Q: What is the target?

A: It is the peptidase C39 domain of HlyB, the alpha-hemolysin translocation ATP-binding protein of Escherichia coli O157:H7.

Q: Its sequence is: MMSKCSSHNSLYALILLAQYHNITVNAETIRHQYNTHTQDFGVTEWLLAAKSIGLKAKYVEKHFSRLSIISLPALIWRDDGKHYILSRITKDSSRYLVYDPEQHQSLTFSRDEFEKLYQGKVILV

The starting nanobody is: QLQLVESGGGLVQAGGSMRLSCAASRNIISYYLGWHRQAPGKQRELVAKILNTLTDYADSVKGRFTISRDNTKNTVYLQMNSLKVEDTAVYYCAAINVLTFDGYWGQGTQVTVSS

Structure prediction before any mutation:
Amino acid sequence: MMSKCSSHNSLYALILLAQYHNITVNAETIRHQYNTHTQDFGVTEWLLAAKSIGLKAKYVEKHFSRLSIISLPALIWRDDGKHYILSRITKDSSRYLVYDPEQHQSLTFSRDEFEKLYQGKVILV
Amino acid sequence: QLQLVESGGGLVQAGGSMRLSCAASRNIISYYLGWHRQAPGKQRELVAKILNTLTDYADSVKGRFTISRDNTKNTVYLQMNSLKVEDTAVYYCAAINVLTFDGYWGQGTQVTVSS
């Protein structure tokens, strides 16, 4: 519909989370290694990519009601199969602060809005 | 914390060129940087982004626009060539701190492309 940046959301999420954990990443090497992928990674592919750069990552399934206890930032799945980075949940759990690496955009969701997009799939890093 | 100030916008004829600058108040090395634009009555849209040396562009501007950065000057640029009337918008510089994921926006600069 609208023109978009051609992007590999999983690659950007991987690089951002690695940098958060002080892991030096050669962005051109990573792009070259994955330049034939036109779609985002599945869980298995993301975990393998994380392992390849030394980022410790673990897939978990969490009910929404237990999300407030996980370590952040974490990678979460959207209802369209792409990823957000969940960066913060406010103390009263009324606001969910996320980052969309594909759209280069910080977003804030209400509890009800976030619950609707949340699929229960998380990668802890 | 981080302040971003865009400059370089103005009026330009279709087919012309223009370079936008975004001056940051501090070092930008640890930031994921981008340019967005908003035409009257439309939603803001991503135009270009840069993370380290990785660059990506909206399909509508590929081959015409180039994002770049000069870390020594704490400045990010958008070179816009072969401008079209459809490129008319307020252009915003944006930055995401890679350690906190906090986002920062400039106040915008108007680009008007006349036929």
């Amino acid at each position: 519909m609208m023109s978009k940046c051609s992007s590999h959301n999983s690659l950007y999420a991987l690089i951002l989370l690695a940098q958060y954990h002080n892991i030096t990443v050669n962005a051109e090497t990573i792009r070259h290694q994955y330049n034939t992928h036109t779609q985002d990674f599945g869980v298995t592919e993301w975990l393998l990519a994380a392992k390849s750069i030394g980022l410790k990552a673990k897939y978990v399934e969490k009910h929404f009601s237990r999300l407030s206890i996980i370590s952040l930032p974490a990678l979460i799945w959207r209802d369209d199969g792409k990823h957000y980075i969940l960066s913060r949940i406010t103390k009263d759990s009324s606001r969910y602060l996320v980052y969309d690496p594909e759209q280069h955009q910080s977003l804030t969701f209400s509890r009800d809005e976030f619950e609707k997009l949340y699929q229960g799939k998380v990668i802890l890093v | 914390q981080l302040q971003l100030v865009e400059s370089g916008g103005g009026l330009v004829q279709a087919g012309g060129s223009m370079r936008l600058s975004c001056a940051a108040s501090r070092n930008i090395i640890s930031y994921y940087l981008g340019w967005h634009r908003q035409a009257p009555g439309k939603q803001r849209e991503l135009v270009a982004k840069i993370l380290n040396t990785l660059t990506d562009y909206a399909d509508s501007v590929k081959g015409r626009f180039t994002i770049s950065r000069d870390n020594t000057k704490n400045t990010v640029y958008l070179q816009m060539n072969s401008l079209k009337v459809e490129d008319t918008a307020v252009y915003y510089c944006a930055a995401i701190n890679v350690l906190t994921f906090d986002g920062y926006w400039g106040q915008g600069t108007q680009v008007t492309v006349s036929s």

Where do they meet?

A: The site spans a helical face bearing the target's Tyr12, Leu16 and Tyr20, and neighbouring strands bearing its Tyr99 and His104 to Ser106. Numbering is sequential along each chain, without an antibody scheme. All structures and binding outcomes here are computed, not measured.

Q: What do Y32S in CDR1 and I96L in CDR3 do?

A: Predicted binding stays about level, so the start remains the working design. Ser32 hydrogen-bonds to target His104 but lacks the tyrosine's packing against target Tyr12, Leu16 and Tyr99. Leu96 keeps target Tyr99 and releases His104.

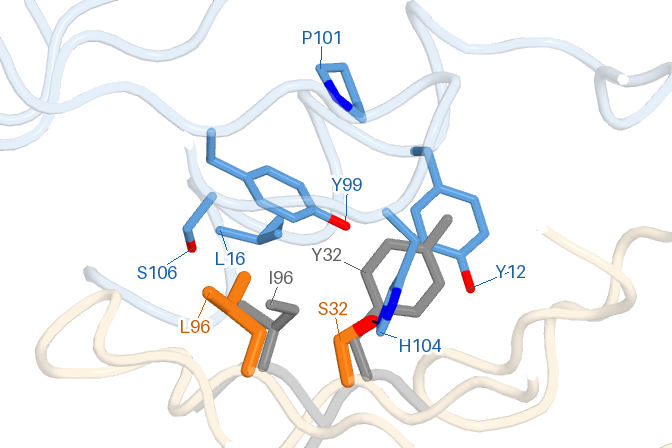
Y32S and I96L near target Tyr12, Leu16, Tyr99 and His104, with old side chains gray, new ones orange and target residues blue. These views use one predicted model apiece and draw its polar contacts as dashes; the text follows the consensus of the predictions, so the two can differ.

Q: And G34Q in CDR1, with D56M and Y57I in CDR2?

A: This mutant is predicted to diminish binding sharply and is dropped. The nanobody sits differently, without Gly34's backbone hydrogen bond to target His104 or Asp56's bond to target Tyr12. None of the new residues makes a lasting contact.

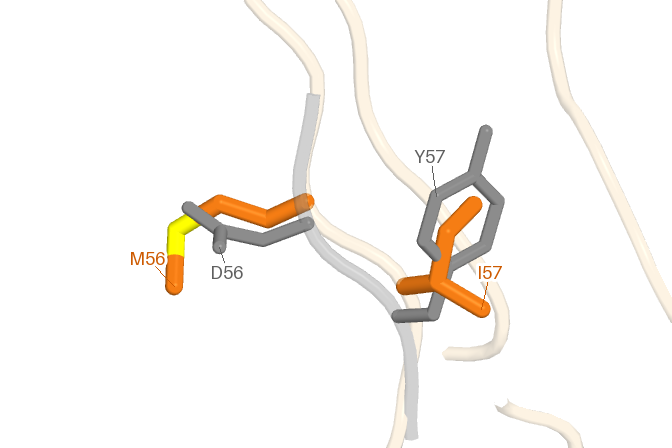
D56M and Y57I, with the old binder overlaid on the new pose.

Q: What about G103F alone, in CDR3?

A: It leaves predicted binding essentially unchanged and is not kept. Glycine only grazes target Ser106, whereas phenylalanine lies against target Tyr99, His104, Gln105 and Ser106. Meanwhile binder Ile96 loses target His104, and binder Phe101 loses target Leu16, which may offset the gain.

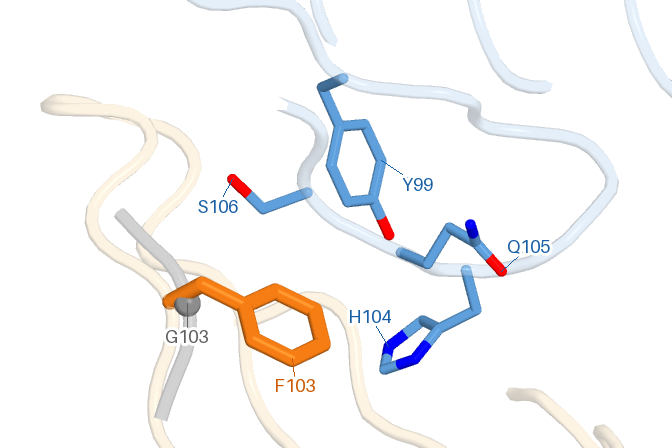
G103F beside target Tyr99, His104, Gln105 and Ser106.

Q: How do Y32N and V98T fare?

A: They are predicted to boost binding, and this mutant becomes the working design. Asn32 trades broad aromatic packing for a hydrogen bond to target Gln19, while CDR3 position 98 shifts from target Leu16 to Gln19. Small polar groups may suit that amide, but neither swap can take sole credit.

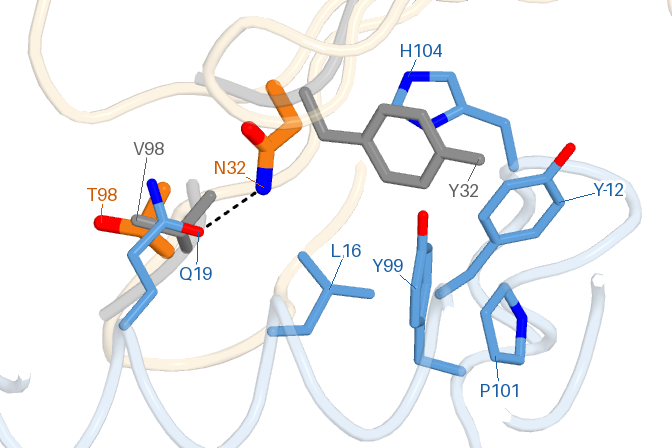
Y32N and V98T near target Leu16, Gln19 and His104.

Q: From there, what of I96L, T98V and G103F?

A: A boost in binding is predicted, so all three swaps join Asn32 in the working design. Leu96 leaves target His104 to Ser106 and reaches target Leu16, while Phe103 covers the vacated strand. The restored Val98 still touches target Gln19. Leucine and phenylalanine may complement each other, since neither earlier mutant containing one of them gains ground.

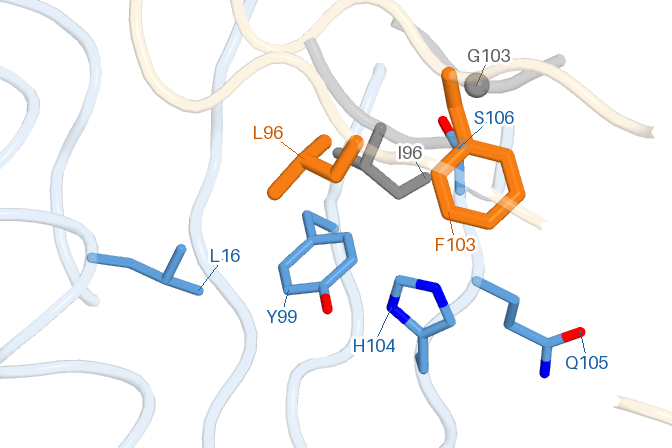
I96L and G103F among target Leu16, Tyr99 and His104 to Ser106.

Q: What happens with N32L, T53Y and F103T?

A: They are predicted to diminish binding greatly and are discarded. Thr103 hydrogen-bonds to target Ser106 but gives up the ring's broad coverage, a plausible cost. Leu32 gains packing against target Tyr12, Leu16 and His104, yet binder Gly34 and His36 lose hydrogen bonds to that histidine. Tyr53, like the threonine, merely brushes target Glu28.

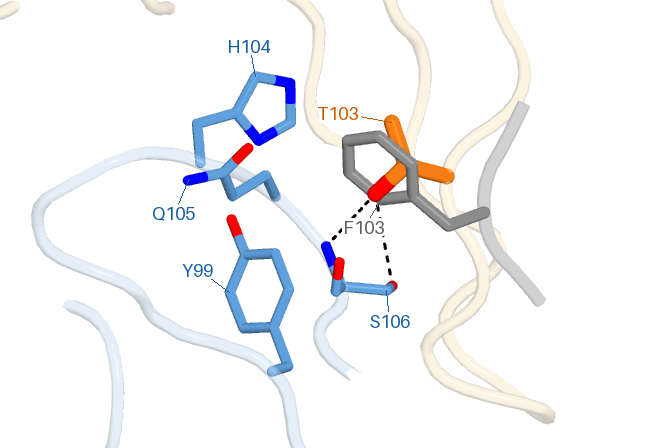
F103T beside target Tyr99, His104, Gln105 and Ser106.

Q: And V98T with F103E?

A: Predicted binding diminishes steeply, so the working design stands. Glu103 touches target Gln105 and bonds to the backbone of target Ser106, but loses the target's Tyr99 and His104. A carboxylate is probably a poor substitute beside those rings. Binder position 98 moves from target Gln19 to Leu16.

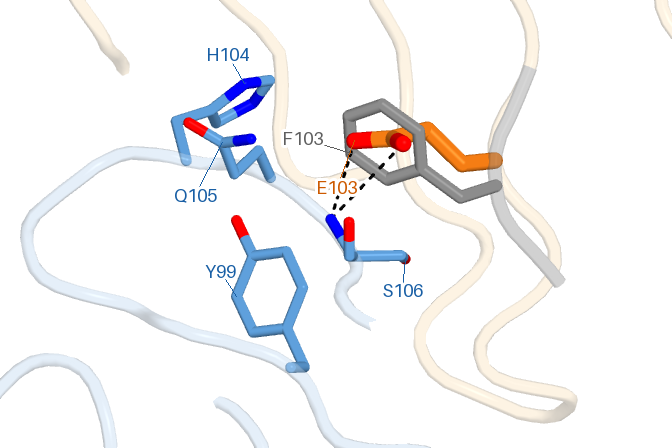
F103E with target Tyr99 and His104 to Ser106.

Q: What about L51I with F103H?

A: This pair is predicted to diminish binding, though less severely, and is set aside. In CDR2, Ile51 keeps target Tyr12 but loses Ile15 and Leu16. His103 retains target Gln105 and Ser106 but loses Tyr99 and His104. Even similar side chains can apparently cover too little surface.

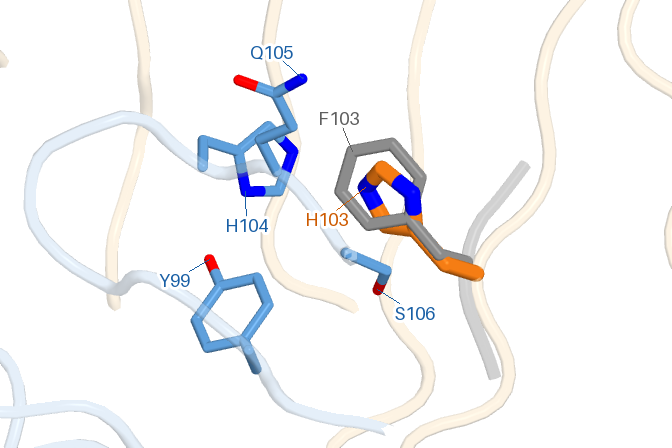
F103H next to target Tyr99, His104, Gln105 and Ser106.

Q: How about N32T and L51D?

A: They are predicted to diminish binding heavily, and neither is kept. The mutant cannot be placed reliably, so its contacts are uncertain. One possible cause is the charge introduced where binder Leu51 meets the largely nonpolar target Tyr12, Ile15 and Leu16.

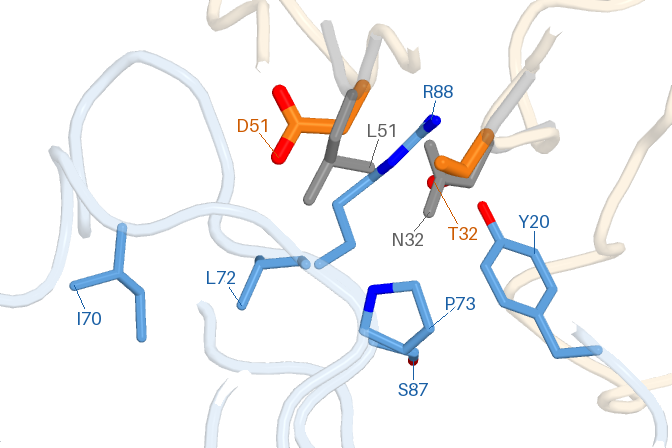
N32T and L51D, with the old binder overlaid on the new pose and target Tyr20, Pro73 and Ser87 drawn.

Q: What do N32H, A94H and V98H do?

A: Binding is predicted to diminish markedly, leaving the working design as it is. His32 gains a hydrogen bond to target Tyr99, His94 bonds further to target His104, and His98 bonds to target Gln19. However, binder Phe101 and Phe103 lose their packing against target Tyr99, which may matter more than the added bonds.

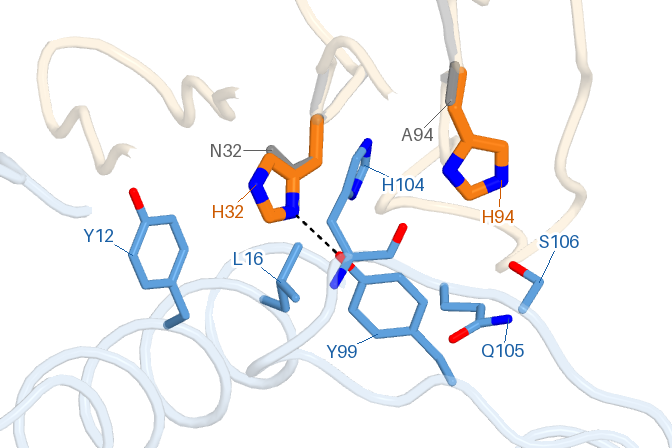
N32H and A94H near target Tyr12, Tyr99, His104 and Gln105.

Q: And L33M, T53G and D56S?

A: Predicted binding holds about steady, and the swaps are not carried forward. Binder positions 33 and 53 only skim the target before and after. Ser56 preserves the aspartate's contact with target Tyr12, adds a backbone hydrogen bond to it and reaches target Ser6, without evident benefit.

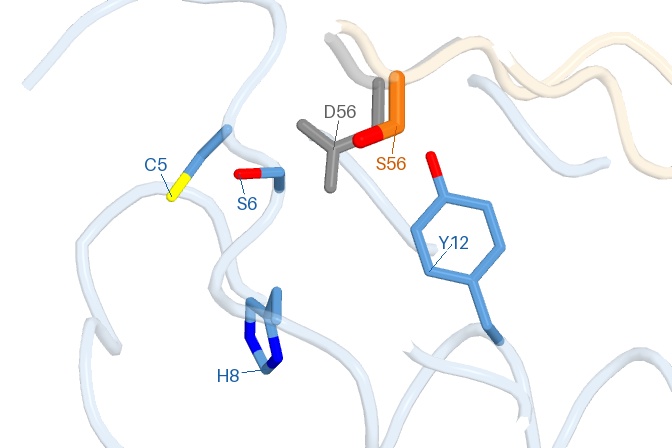
D56S beside target Cys5, Ser6, His8 and Tyr12.

Q: What does N32A do by itself?

A: It is predicted to boost binding and enters the working design. Asparagine lightly touches target Leu16 and His104, and alanine just as lightly touches target Tyr12, Tyr99 and His104, so local contacts explain little. Elsewhere, binder Lys49 gains a hydrogen bond to target Asn9, and binder Val98 reaches target Tyr20. Removing an amide with no bonding partner on the target may let the surfaces settle together.

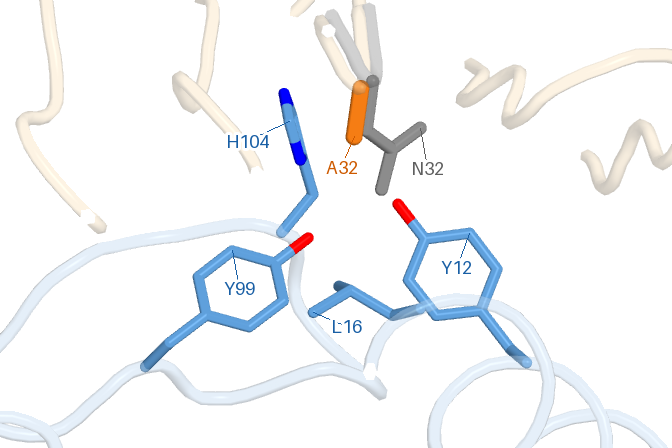
N32A among target Tyr12, Leu16, Tyr99 and His104.

Q: What about S30R, L51S and F101N?

A: These swaps are predicted to diminish binding strongly and are rejected. Binder Phe101 fills a patch formed by target Leu16, Tyr20, Pro73, Ile85, Ser87 and Tyr99, of which asparagine keeps only Ser87. Ser51 loses target Ile15 and Leu16. Arg30's new hydrogen bond to target Asn22 probably cannot repay so much lost hydrophobic contact.

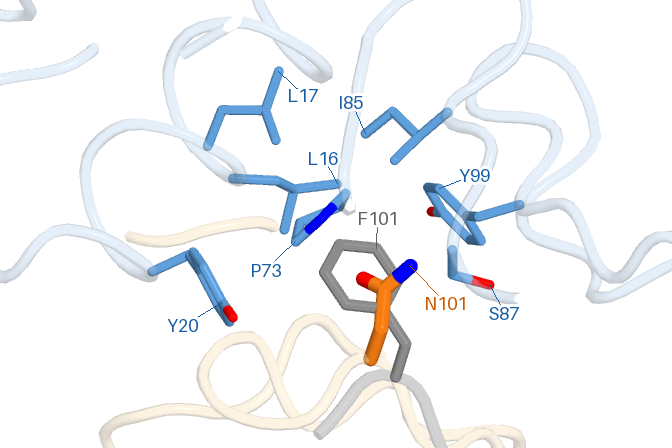
F101N amid target Leu16, Tyr20, Pro73, Ile85, Ser87 and Tyr99.

Q: And G34L?

A: This single swap is predicted to diminish binding sharply, so glycine stays. Leucine presses against target His104 in place of glycine's backbone hydrogen bond, and binder Lys49 loses its bonds to target Asn9 and Pro101. There seems to be little room for a bulky side chain, consistent with the G34Q mutant.

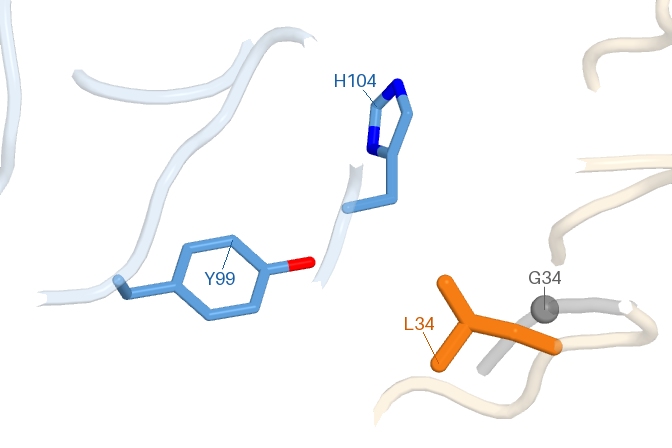
G34L beside target Tyr99 and His104.

Q: Which design comes out best?

A: The mutant carrying Y32A, I96L and G103F relative to the start, which together are predicted to boost binding greatly, with a confidently modelled interface.

Its sequence is: QLQLVESGGGLVQAGGSMRLSCAASRNIISYALGWHRQAPGKQRELVAKILNTLTDYADSVKGRFTISRDNTKNTVYLQMNSLKVEDTAVYYCAALNVLTFDFYWGQGTQVTVSS

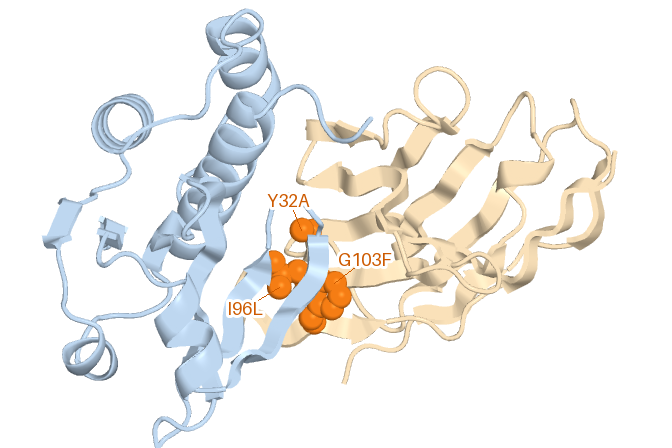
The final complex, with the target pale blue, the binder pale orange and side chains that differ from the start as orange spheres.

Q: So what does this target want from a binder?

A: The predictions favor hydrophobic coverage: binder Leu51 on the target's Tyr12 helix, Leu96 between target Leu16 and Tyr99, Phe101 in the patch around target Tyr20, and Phe103 along target His104 to Ser106. That evidence comes mostly from combined swaps, and binder Phe103 alone brings no clear gain.

Around target His104, they favor small binder residues, Ala32 and Gly34, with hydrogen bonds from binder His36 and the backbones of Gly34 and Ala94, while binder Lys49 holds the adjoining target loop. They disfavor bulk at binder position 34 and polar or charged replacements for binder Leu51, Phe101 and Phe103, even when these add hydrogen bonds.